# A nanobody against phosphoribosyl-ATP pyrophosphatase

The target is a bacterial phosphoribosyl-ATP pyrophosphatase, an enzyme of histidine biosynthesis. The site is mostly helical, with many acidic side chains next to a patch containing tyrosines and a short loop.

Target sequence: MNHKSRPLDSLEQTILSRKQSPSEKSYTTQLLTGGIEKIGGKIIEEAAEVVEAAGESGEEGRQHTICEAGDVLYHLLVLMAYRGVSLAEVEAELARRFGVSGLEEKASRER

Starting nanobody: EVQLVESGGGVVQPGGSLRLSCAASGFTFSLYDVYWYRQAAGIERELIASITRRGRRNYVDSVKGRFTISRDNSENTMYLQMNSLRAEDTGLYYCAAGRGSPLDILDYWGQGTLVTVSS

All structures and binding outcomes here are computed predictions, not measurements. Numbering runs sequentially along each chain, without an antibody scheme.

## The CDR2 arginines and their CDR3 neighbours

As long as p.Arg54His and p.Arg56His are included, the binder is predicted to underperform the starting design. In CDR2, Arg54 pairs with target Glu49, Glu52 and Glu56, and Arg56 with target Glu45 and Glu49. The mutant cannot be placed reliably, plausibly because histidine is shorter and mostly uncharged.

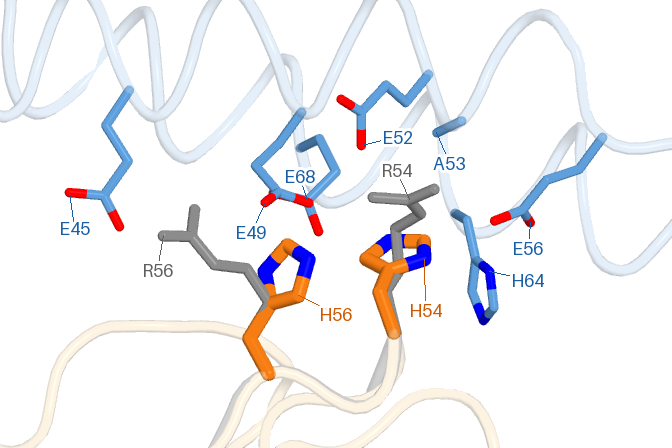
p.Arg54His and p.Arg56His overlaid on the starting pose, with old side chains gray, new ones orange and target residues, including Glu45, Glu49, Glu52 and Glu56, blue. Throughout, dashed lines are the polar contacts of just the one model drawn; the text counts only contacts that most of the models share.

The p.Thr52Arg, p.Pro102Leu mutant is a stronger predicted binder than the starting design. Thr52 has no steady partner, whereas Arg52 forms salt bridges with target Glu46, Glu68 and Asp71. In CDR3, Leu102 keeps proline's contact with target Tyr74 and adds target Leu11. Either change could be responsible, and both carry forward.

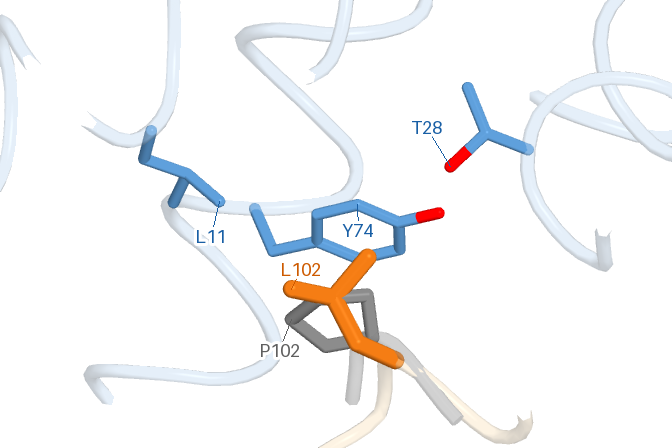
p.Pro102Leu beside target Leu11, Thr28 and Tyr74.

For p.Arg54Thr with p.Asp104Asn, we'd expect binding far weaker than that of the best design so far. Neutral side chains replace both Arg54, among the target glutamates, and Asp104, which pairs with target Arg18. No dependable pose emerges, so lost charge pairing is only an inference.

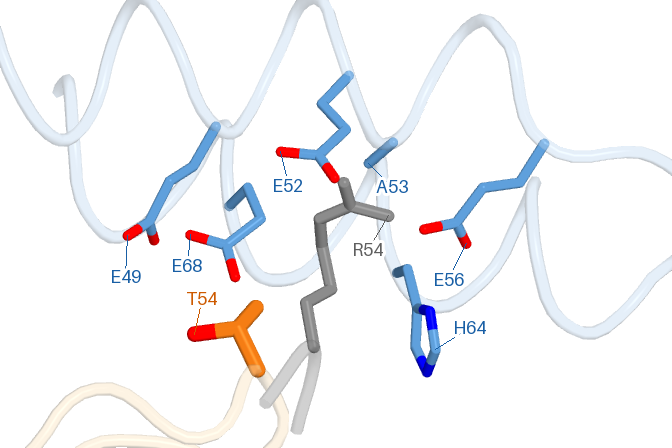
p.Arg54Thr with target Glu49, Glu52, Glu56 and His64.

With p.Arg52Tyr and p.Leu102Thr included, the binder is predicted to fall far behind the best design so far. Tyrosine cannot reproduce Arg52's salt bridges, and threonine offers target Leu11 and Tyr74 less hydrophobic surface. Either might explain why this mutant finds no clear placement.

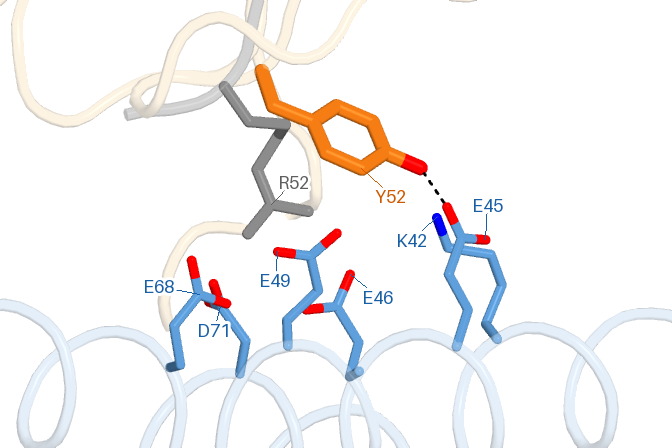
p.Arg52Tyr with target Glu46, Glu68 and Asp71.

## CDR3 and the tyrosine patch

The p.Ser101Pro, p.Leu102Glu mutant is modelled as a stronger binder than the best design so far. Ser101's hydrogen bonds to target Asp71 give way to Pro101 lying against target Tyr27, while binder Leu103 gains target Thr14. Glu102 still touches target Leu11 and Tyr74, though it sits near the like charge of Asp71. Proline may stiffen the loop usefully, but the changes are not separated. Both are kept.

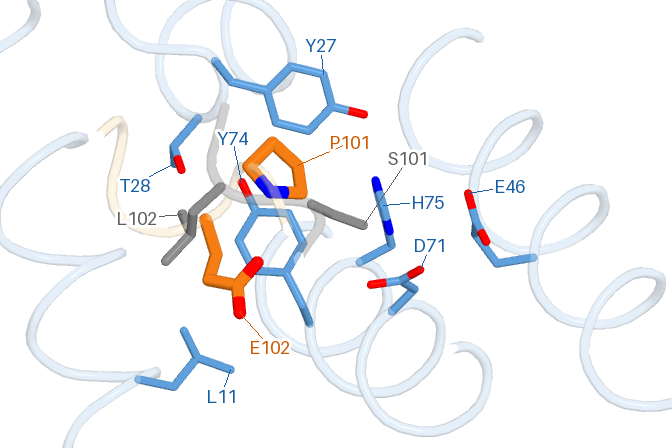
p.Ser101Pro and p.Leu102Glu near target Leu11, Tyr27, Asp71 and Tyr74.

For p.Arg56Asn with p.Asp104Asn, we'd expect much weaker binding than the best design so far offers. Arg56's salt bridges to target Glu45 and Glu49 shrink to a hydrogen bond with Glu49. Asn104 stays against the target loop around Ser26 but loses the pairing with target Arg18. Hydrogen bonding seems a poor substitute for charge at one or both positions.

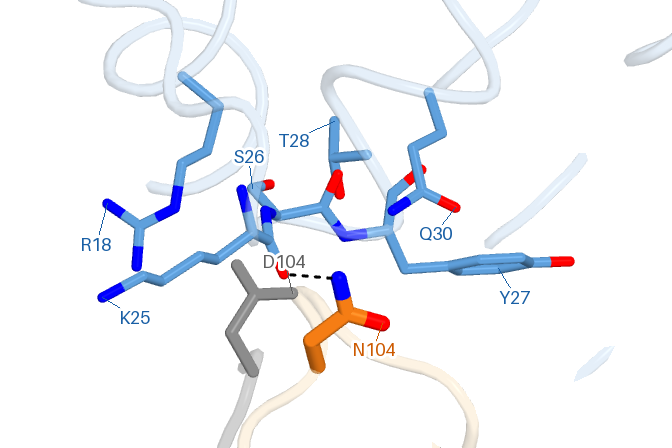
p.Asp104Asn beside target Arg18, Lys25, Ser26 and Tyr27.

As long as it carries p.Arg99Phe and p.Glu102Arg, the binder is predicted to trail the best design so far by a wide margin. Arg99 only grazes target Cys67 and Asp71, while Glu102 rests on target Leu11 and Tyr74. Neither replacement holds a contact, and binder Pro101 leaves target Tyr27. Arginine apparently does not find a partner everywhere on this surface.

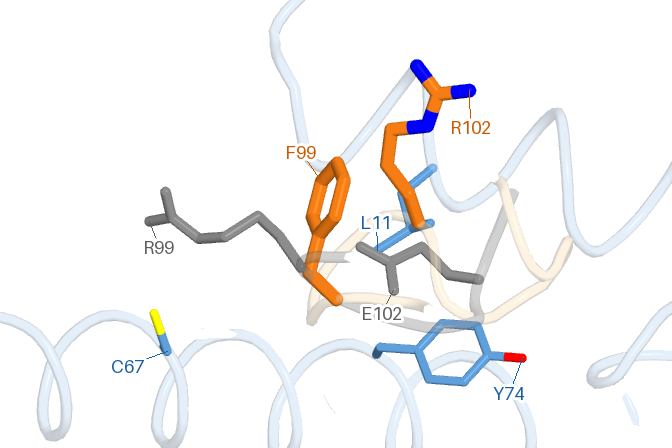
p.Arg99Phe and p.Glu102Arg with target Leu11, Cys67 and Tyr74.

## CDR1 and the acidic helices

The p.Asp33Arg, p.Gly55Arg mutant is a stronger predicted binder than the best design so far. Neither original residue has a steady contact, but Arg33 pairs with target Glu46 and Asp71, and Arg55 with target Glu52. The pose shifts: binder Arg52 trades target Asp71 for Glu45 and Glu49, and binder Arg54 releases Glu49. Broader coverage of the acidic surface probably explains the gain, and both changes stay.

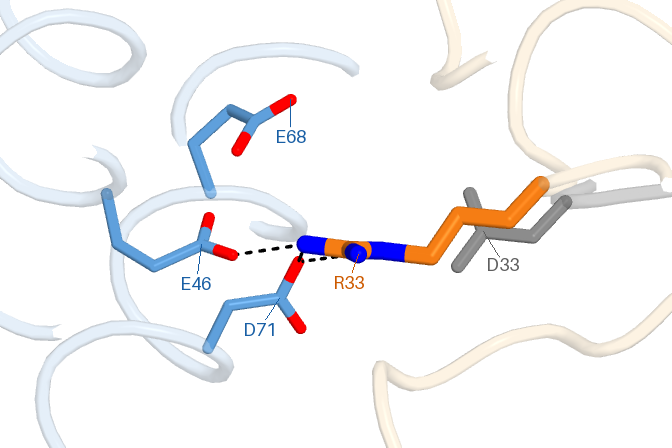
p.Asp33Arg with target Glu46, Glu68 and Asp71.

For p.Leu31Gln with p.Asp104Ile, we'd expect binding far below that of the best design so far. Leu31 lies against target Gln63, His64 and Cys67, and Asp104 hydrogen-bonds to the backbone of target Tyr27. The mutant has no trustworthy pose, perhaps because it makes a hydrophobic contact polar and removes a hydrogen-bonding side chain.

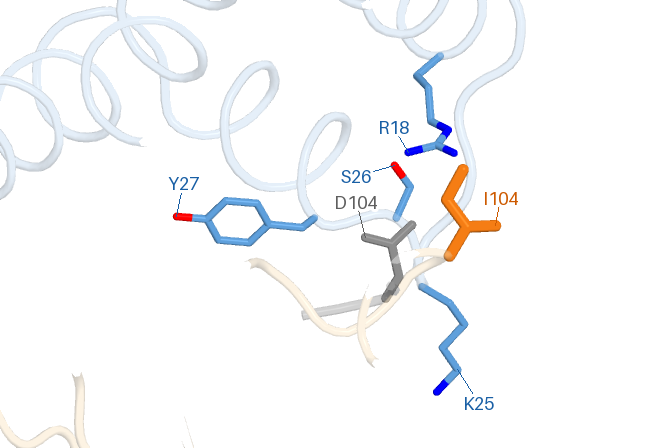
p.Asp104Ile overlaid on the earlier pose, near target Arg18, Ser26 and Tyr27.

## The tip of CDR3

With p.Pro101Ala and p.Glu102Pro in place, the binder is predicted to do far worse than the best design so far. In the shifted pose, Pro101 nestles against target Asp71, Tyr74 and His75, and Glu102 against target Tyr27 and Tyr74. Both replacements keep Tyr74, and Ala101 makes a backbone hydrogen bond to Asp71, but neither reaches His75 or Tyr27. The proline's exact position may matter.

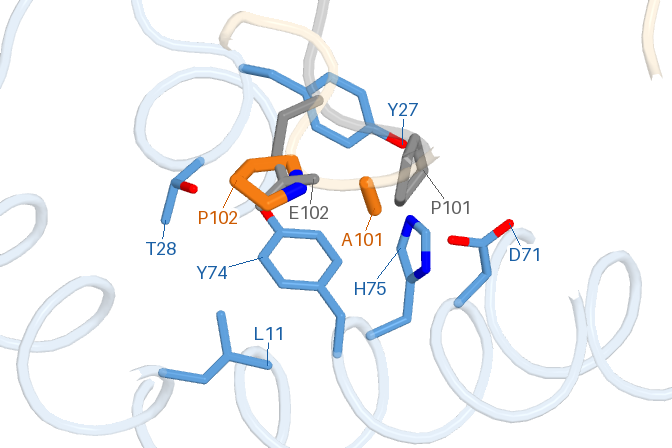
p.Pro101Ala and p.Glu102Pro with target Tyr27, Asp71, Tyr74 and His75.

The p.Pro101Ser, p.Glu102Leu mutant is modelled as a much weaker binder than the best design so far. It replaces the residues lying on the target tyrosines with a pair that served earlier, yet now no convincing pose appears. This suggests that the shifted arrangement relies on Pro101, Glu102 or both.

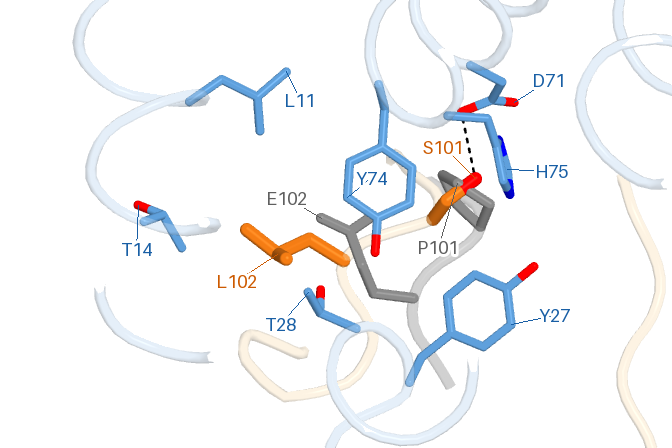
p.Pro101Ser and p.Glu102Leu with target Leu11, Tyr27 and Tyr74.

For p.Pro101Met with p.Asp104Ser, we'd expect a large drop from the best design so far. The pose moves, and Met101 touches target Tyr27, Tyr74 and His75 but not Asp71. Ser104 merely brushes target Arg18, giving up aspartate's hold on target Ser26 and Tyr27. That loss, or a more flexible loop, could be the cause.

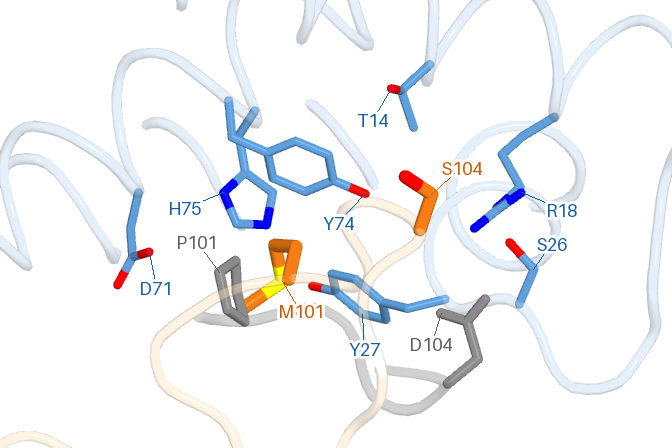
p.Pro101Met and p.Asp104Ser with target Arg18, Ser26, Tyr27 and Tyr74.

## Across the acidic face and the tyrosine patch

As long as p.Arg56Asp and p.Gly100Tyr are included, the binder is predicted to fall well short of the best design so far. Asp56 finds target Lys42, but forfeits arginine's bridge to target Glu49 and sits near target Glu45 and Glu46, which probably repel it. Gly100 skims target Asp71, whereas Tyr100 holds no contact, and binder Pro101 lifts off target Asp71 and Tyr74.

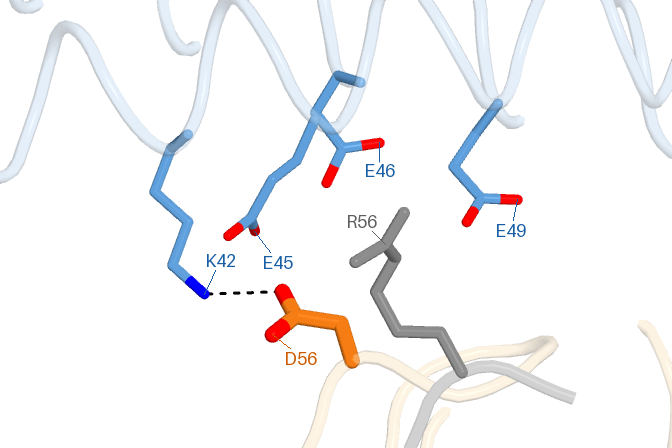
p.Arg56Asp among target Lys42, Glu45, Glu46 and Glu49.

The p.Arg52Asn, p.Pro101Ala mutant is a far weaker predicted binder than the best design so far. Arg52 bridges target Glu45, Glu46 and Glu49, while Asn52 only hydrogen-bonds to Glu49. Ala101 keeps target Asp71 but loses Tyr74 and His75. Relieving Arg52's like-charge contact with target Lys42 apparently does not compensate.

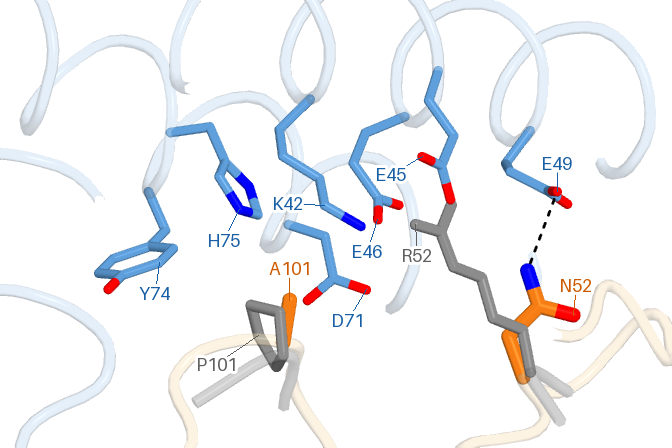
p.Arg52Asn and p.Pro101Ala with target Glu45, Glu46, Glu49, Asp71 and Tyr74.

For p.Arg33Lys with p.Arg54Leu, we'd expect binding much weaker than that of the best design so far. Lys33 retains target Asp71 but not Glu46. Leu54 lies among target Glu49, Glu52, Ala53 and Glu68, without arginine's bridges to target Glu56 and Glu60. Lysine's shorter reach and leucine's lack of charge may both contribute.

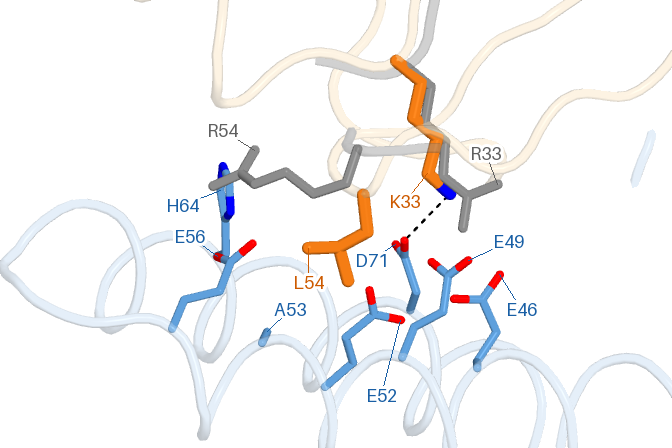
p.Arg33Lys and p.Arg54Leu with target Glu46, Glu52, Glu56 and Asp71.

With p.Arg55Gln and p.Gly100Ala included, the binder is predicted to lag far behind the best design so far. Gln55 loses the bridge to target Glu52, and Ala100 loses glycine's faint contact with target Asp71. Binder Pro101 leaves target Asp71 and Tyr74, as it does alongside Tyr100, hinting that glycine lets this loop settle.

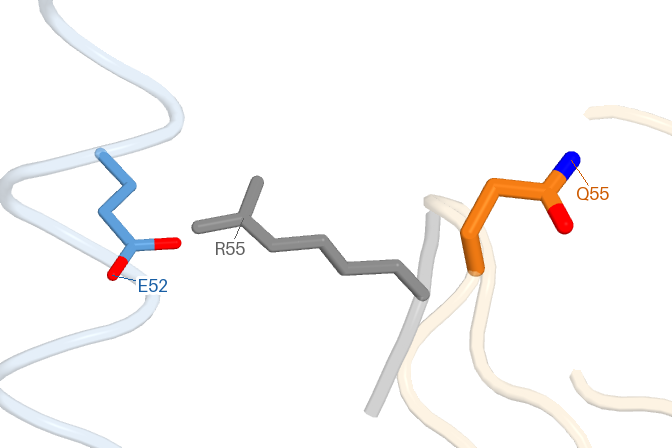
p.Arg55Gln with target Glu52.

The p.Arg56Gln, p.Glu102Pro mutant is modelled as a weaker binder than the best design so far. Gln56 turns the salt bridge with target Glu49 into a hydrogen bond. Pro102 keeps target Tyr74 and swaps Tyr27 for Leu11, while binder Pro101 moves from target Asp71 and His75 to Tyr27. Lost charge and a reseated loop are both plausible causes.

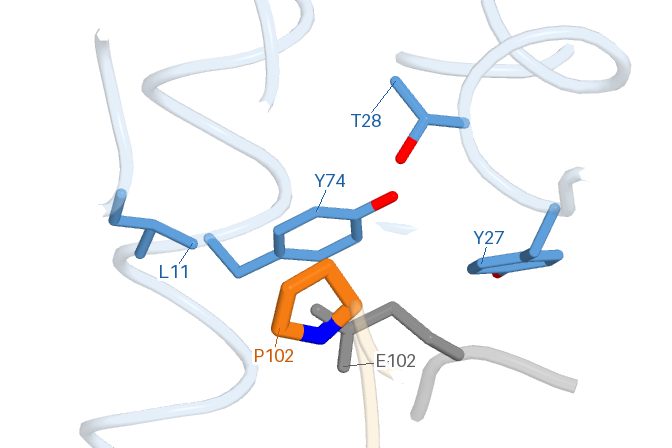
p.Glu102Pro with target Leu11, Tyr27 and Tyr74.

## The whole interface

The best design overall carries p.Asp33Arg, p.Thr52Arg, p.Gly55Arg, p.Ser101Pro and p.Pro102Glu. It is predicted to bind far better than the start, with moderate confidence in the modelled interface.

Final nanobody: EVQLVESGGGVVQPGGSLRLSCAASGFTFSLYRVYWYRQAAGIERELIASIRRRRRRNYVDSVKGRFTISRDNSENTMYLQMNSLRAEDTGLYYCAAGRGPELDILDYWGQGTLVTVSS

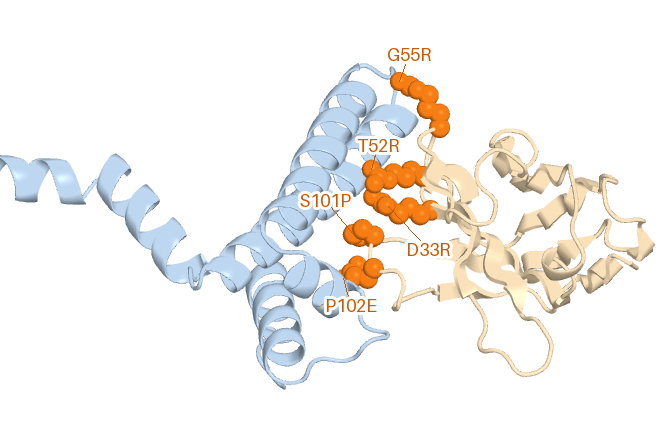
The final complex, with the target pale blue, the binder pale orange and side chains that differ from the start as orange spheres.

The predictions favor long, positive side chains facing the target's acidic helices: arginines at binder positions 33 and 52 through 56, although Arg53 is never varied. In CDR3 they favor Gly100, Pro101 and Glu102, which seat the loop by target Tyr27, Tyr74 and His75, and Asp104 at the backbone of target Tyr27. Glu102 makes packing contacts, so its charge may not be the point. Binder Leu31 and Leu103 add hydrophobic contact, and framework Glu44 pairs with target Lys25.

They disfavor shortening, neutralizing or reversing the charge of those arginines, adding a side chain at 100, and replacing Pro101 or Asp104. Because every mutant combines two changes, each single-position preference remains an inference.